Designing a minibinder against NADH-quinone oxidoreductase subunit C

The target is subunit C of an NADH-quinone oxidoreductase from Euryarchaeota. The site is broad, covering several strands, part of a helix and a long C-terminal loop region rich in prolines and aromatic residues. The binder has 69 residues, with four strands and one helix. Nothing here has been measured: all structures and outcomes come from a structure prediction model.

Target sequence: MEAMTPEEIVDAFKRKFDADVLDIYAQRKKAGIRGETKRAWVRIALPRFRDAVRFLCTLQDHPHLSVISGQDLGKEVELIYHFSIFYGRKLEEVEVMIAVRLPKEDLVVPTITDMIPGAVVHEREQQDMLGVKVEGIPDPRRIFLPDDFPEGLYPLRLDKTGIPDEHKIVRKAPYPEEK

Starting binder sequence: GKYFFILFQKISPRGDVTVNIALFPWSKGKILLYVKLISDDEEIIKNVLEQVKEIKEEYPNAKIHLNIH

Every mutation is in the binder. Each trial is built on and compared with the current lead, initially the starting binder, and its mutations carry forward only if it ranks better.

1. Arg14Gln/Ile44Lys. The binder's loop residue Arg14 forms a salt bridge with target Asp23 and rests on Tyr25 and Trp41, while Ile44 in the helix touches target Pro176. The pair is predicted to be damaging. Gln14 keeps the aromatic contacts and a backbone hydrogen bond to target Trp41 but loses the salt bridge, and Lys44 shifts to target Tyr175. Either the lost ion pair or a charge at a nonpolar contact could be responsible.

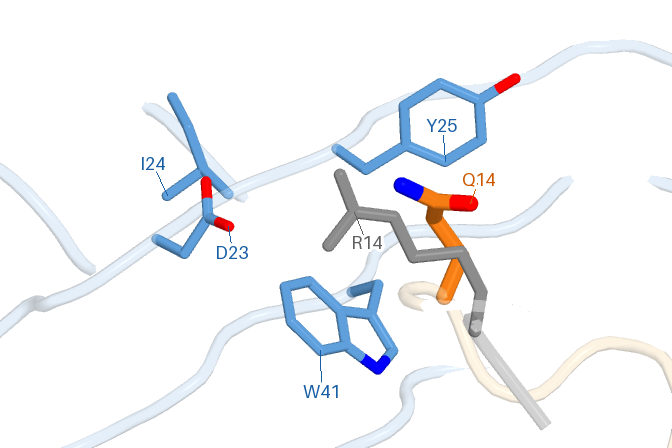
Arg14Gln near target Asp23, Tyr25 and Trp41, with the old side chain gray, the new one orange and target residues blue. In every panel, a dashed line is a polar contact in that particular model; the text counts only contacts that most of the models share.

2. Glu58Arg/His69Pro. Helix residue Glu58 pairs with target Arg171, and the binder's terminal His69 hydrogen-bonds to target Arg34 and Ser66 and touches Val67. The mutations are predicted to be tolerated, with no gain. Arg58 has no stable partner and Pro69 only grazes the strand, so the old interactions look dispensable, or are offset by new ones such as binder Asp40 with target Thr37.

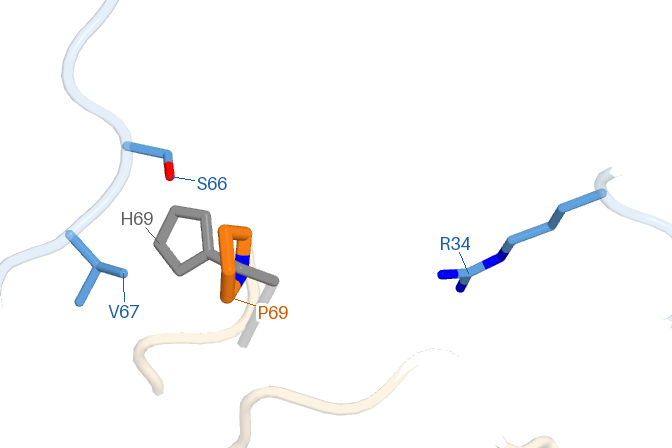
His69Pro beside target Arg34, Ser66 and Val67.

3. Lys10Tyr/Glu58Arg. Lys10, on the first strand, lies against target Tyr175 and hydrogen-bonds to the target Lys179 backbone; Glu58 pairs with target Arg171. The ranking is essentially unchanged. Both polar links disappear, but Tyr10 still covers target Tyr175, which may be the more useful job at this position.

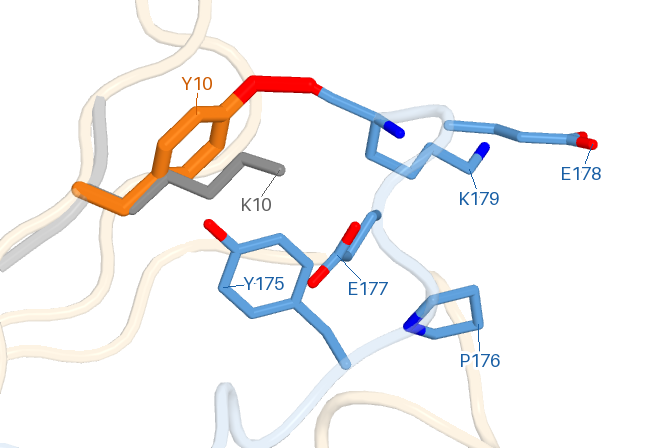
Lys10Tyr alongside target Tyr175 through Lys179.

4. Arg14Val/Gly15Asn. Arg14 engages target Asp23, Tyr25 and Trp41, and its loop neighbor Gly15 brushes target Ser69, Ile80 and His82. This is a predicted loss. Val14 makes only glancing contacts and Asn15 no lasting ones. Valine lacks arginine's reach and charge, and replacing glycine may also strain the loop.

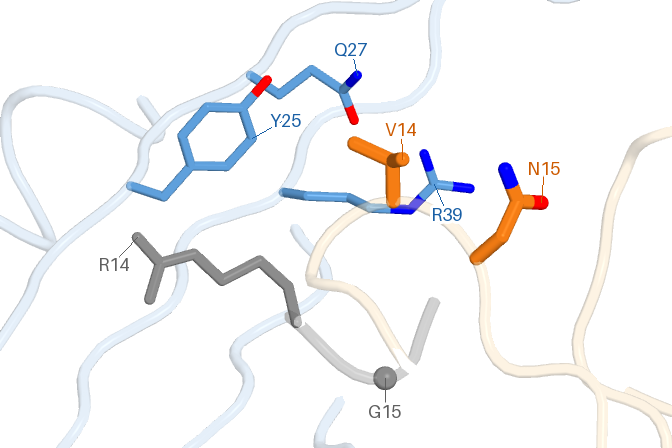
Arg14Val/Gly15Asn near target Tyr25, Gln27 and Arg39, with the old binder overlaid on the new pose.

5. Phe8Asp/Asp16Glu. Phe8, on the first strand, lies along target Arg171 to Pro174, and loop residue Asp16 forms a salt bridge with target Arg39. The combination is predicted to be harmless, though no better. Asp8 contacts target Ala173 to Tyr175 and hydrogen-bonds to the tyrosine, while Glu16 touches target Arg39 without the bridge. An aromatic ring seems unnecessary at position 8.

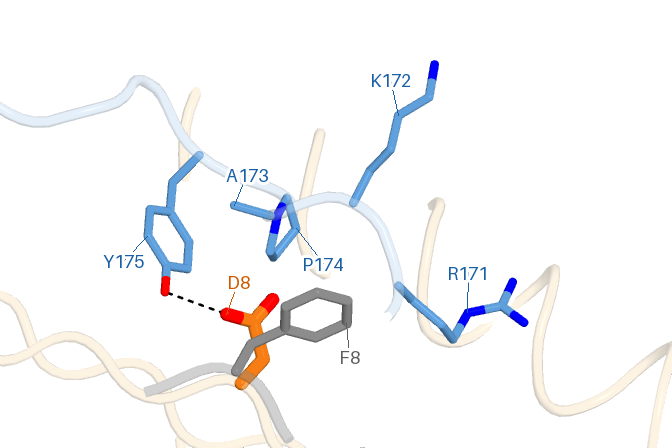
Phe8Asp against target Arg171 through Tyr175.

6. Phe8Leu/Asn20Gln. Phe8 runs along target Arg171 to Pro174, and Asn20, on the second strand, touches target Leu156. The predicted effect is positive, and this becomes the current lead. Leu8 only skims the target loop, whereas Gln20 keeps its contact and adds a hydrogen bond to the target Gly70 backbone. Glutamine's extra methylene plausibly supplies the reach, although the two mutations cannot be separated.

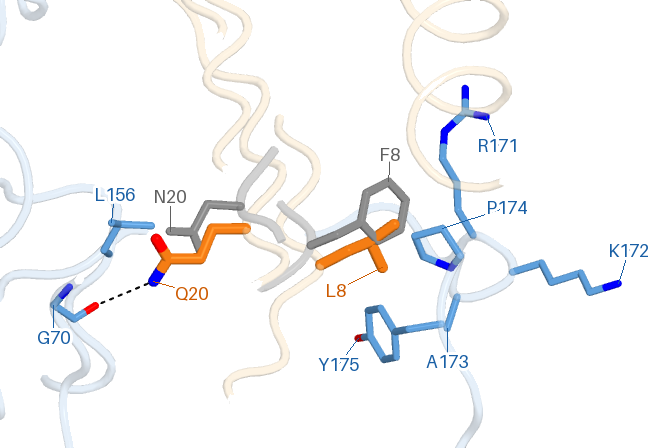
Phe8Leu/Asn20Gln with target Gly70, Leu156 and Arg171 through Tyr175.

7. Gln20Glu/Ile44Asn. Gln20 contacts target Gly70 and Leu156, and Ile44 sits on target Pro176. The variant ranks worse. Glu20 loses the hydrogen bond and lies close to target Glu125, while Asn44 moves to target Tyr175. A carboxylate cannot donate a hydrogen bond as an amide does and probably repels the nearby acid; making position 44 polar may add to the cost.

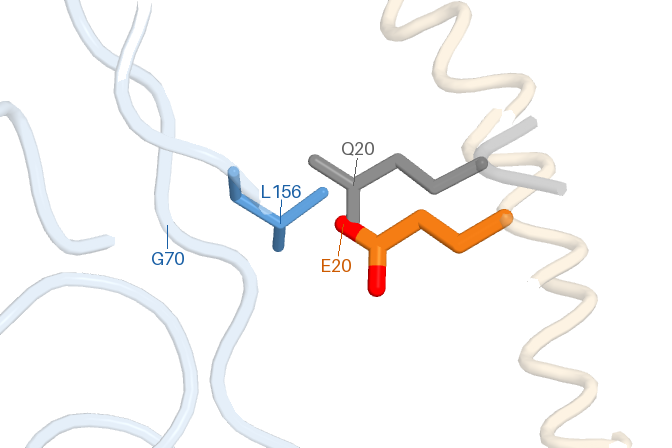
Gln20Glu near target Gly70 and Leu156.

8. Arg14Glu/Leu33Gly. Arg14 holds target Asp23, Tyr25 and Trp41, while Leu33, on the third strand, has no regular target partner. The predicted effect is strongly negative. Neither new residue engages the target, and binder Phe5 loses its contacts with target Ile163 and His167. Charge reversal near target Asp23 is one likely cause, and glycine may also destabilize the binder's sheet.

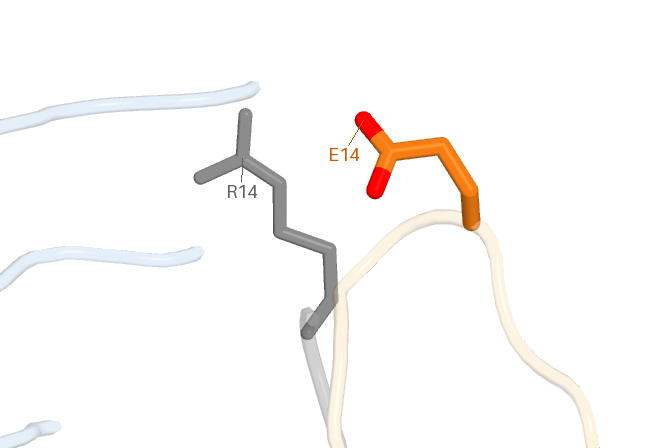
Arg14Glu, with the old binder overlaid on the new pose and no target residue drawn.

9. Ile6Leu/Gln51Glu. Ile6, on the first strand, touches target Ile169 and Arg171, and Gln51 in the helix hydrogen-bonds to the target Lys172 backbone. The pair is predicted to be advantageous and joins the current lead. Leu6 stays against target Arg171, while Glu51 forms a salt bridge with that arginine and leans on target Pro174. Charge complementarity is a reasonable explanation, though Leu6 may contribute.

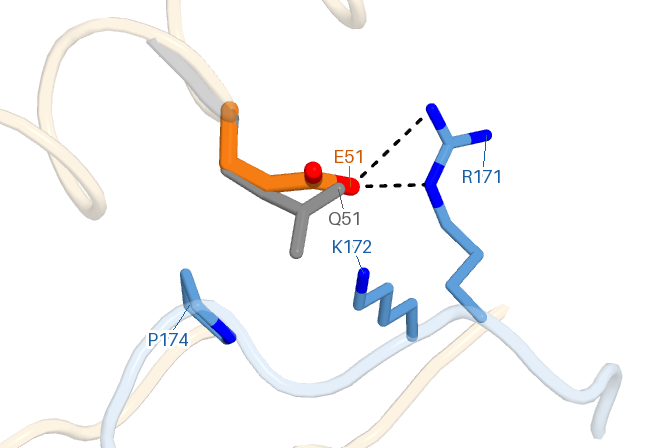
Gln51Glu beside target Arg171, Lys172 and Pro174.

10. Ile21Glu/Lys30Arg. Ile21, on the second strand, just reaches target Pro174, and Lys30, on the third, has no persistent target contact. The result is a large predicted loss. Contacts at both positions stay much the same and do not explain it. Elsewhere, binder Gln9 loses its hydrogen bond to target Tyr175, so perhaps a charge at position 21 disturbs the binder's own packing.

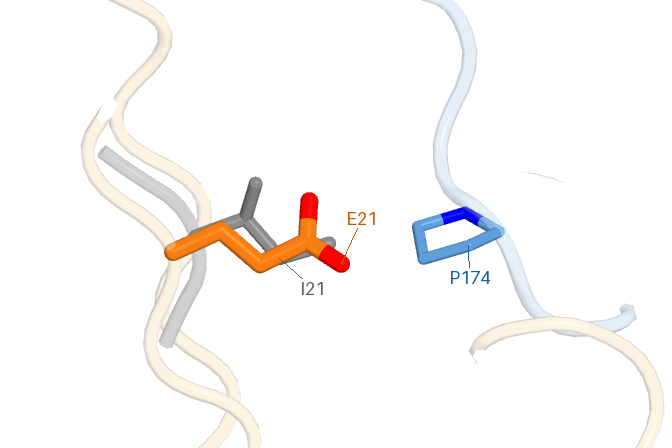
Ile21Glu near target Pro174.

11. Leu8Val/Ile38Leu. Leu8 lightly contacts the target loop around Pro174, and Ile38, on the third strand, nestles against target Val67 and His82. These swaps are predicted to be harmful. Leu38 keeps both partners, and Val8 grazes only the proline. The contacts offer little explanation, though side-chain shape may matter.

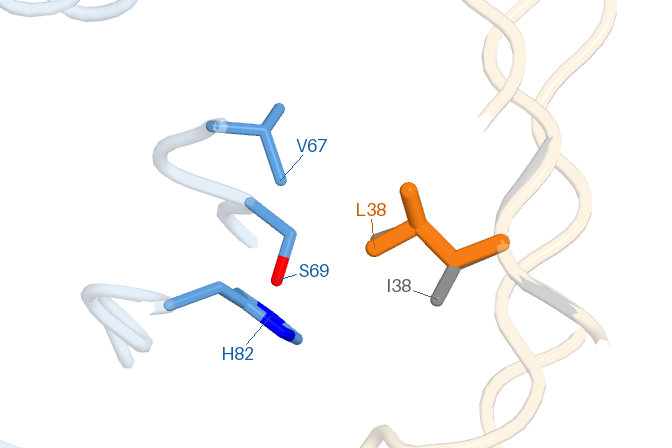
Ile38Leu against target Val67, Ser69 and His82.

12. Asp16Glu/Asn67Lys. Asp16 pairs with target Arg39, and Asn67, on the fourth strand, sits at the fringe of target Val67 and Glu125. The predicted effect is neutral. Glu16 again touches the arginine without a salt bridge, and Lys67 finds no partner. That bridge appears expendable, although new contacts elsewhere may compensate.

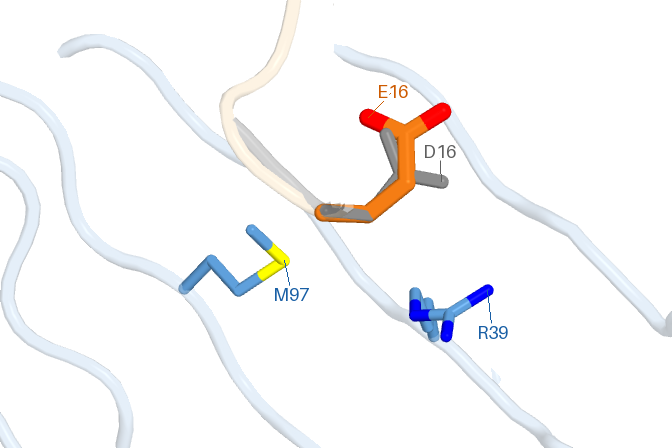
Asp16Glu near target Arg39 and Met97.

13. Phe4Lys/Trp26Gln. Loop residue Phe4 rests on target His167, and Trp26, on the second strand, on target Pro146. Replacing both is predicted to be tolerated, without improvement. Lys4 lies against target Ile169, and Gln26 hydrogen-bonds to the target Phe144 backbone. These contacts may make up for the lost rings.

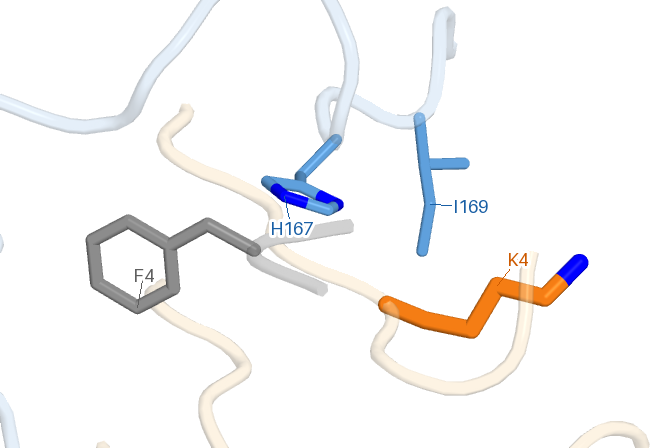
Phe4Lys near target His167 and Ile169, with the old binder overlaid on the new pose.

14. Ile44Leu/Asn67Ser. In the current lead, Ile44 only skims target Pro174 and Pro176, and Asn67 is marginally in contact with target Val67 and Glu125. This is a predicted gain, and both mutations are kept. Leu44 settles against target Tyr175, while Ser67 makes no stable contact. Lys44 and Asn44 also reach that tyrosine in variants that rank worse, so any benefit here probably depends on leucine's hydrophobic character. A contribution from Ser67 remains possible.

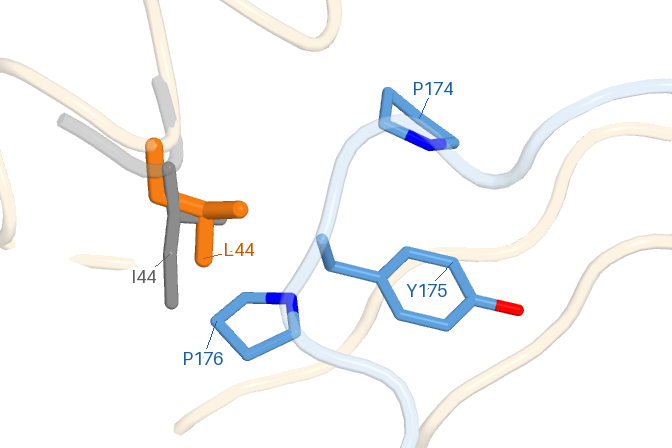
Ile44Leu beside target Pro174, Tyr175 and Pro176.

15. Gln20Arg/Phe24Ala. Gln20 contacts target Gly70 and Leu156, and Phe24, on the same strand, sits among target Phe149, Leu153, Pro155 and Ile163. The design ranks far worse. Arg20 preserves both of glutamine's contacts, but Ala24 reaches none of the hydrophobic cluster. Losing the ring is the likelier cause, though arginine is not tested alone.

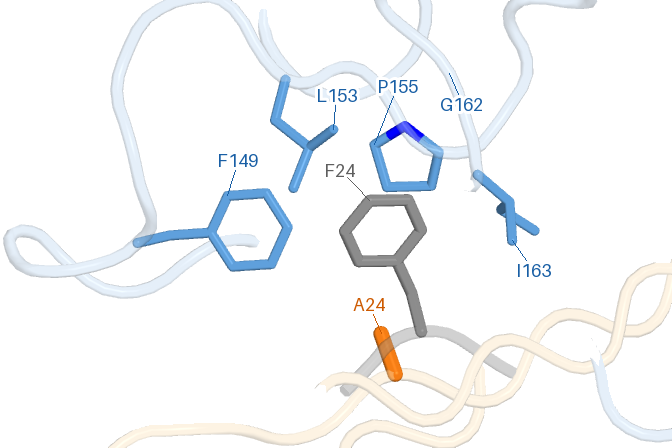
Phe24Ala with target Phe149, Leu153, Pro155 and Ile163.

16. Tyr3Phe/Leu44Arg. Loop residue Tyr3 brushes target His167, and Leu44 lies on target Tyr175. The change is predicted to be damaging. Neither new residue holds a target contact, and binder Phe5 loses its backbone hydrogen bond with target Ile169. This fits a nonpolar preference at position 44, but the reduced backbone pairing could matter too.

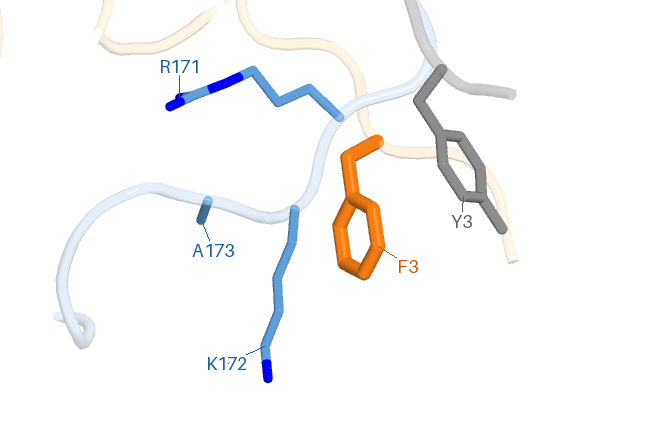
Tyr3Phe with target Arg171, Lys172 and Ala173, and the old binder overlaid on the new pose.

The best design is the one from trial 14, carrying Ile6Leu/Phe8Leu/Asn20Gln/Ile44Leu/Gln51Glu/Asn67Ser. It ranks far better than the starting binder, and its interface is predicted with confidence.

Final binder sequence: GKYFFLLLQKISPRGDVTVQIALFPWSKGKILLYVKLISDDEELIKNVLEEVKEIKEEYPNAKIHLSIH

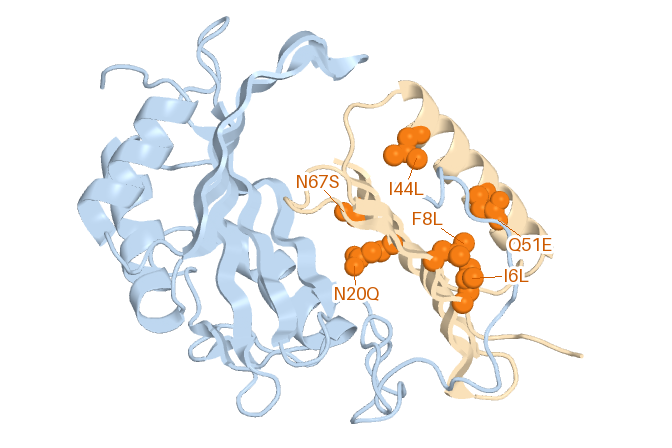
The final complex, with the target pale blue, the binder pale orange and side chains that differ from the start shown as orange spheres.

So what does this target want? Since mutations come in pairs, preferences at single positions are inferences. The predictions favor a large hydrophobic residue at binder position 24 for the cluster around target Phe149, and arginine at 14 to meet target Asp23, Tyr25 and Trp41. They also favor glutamine at 20 to reach the target Gly70 backbone, leucine at 44 against target Tyr175, and an acid at 51 opposite target Arg171. Binder Phe5 pairs its backbone with target His167 and Ile169, and binder Tyr34 and Lys36 engage target Glu125, although these residues are untested by mutation.

Binder positions 4, 10, 16, 26, 58 and 69 accept the substitutions tried. The predictions disfavor designs that put acids at 14, 20 or 21, polar or charged residues at 44, or very small residues in place of Phe24 or Leu33.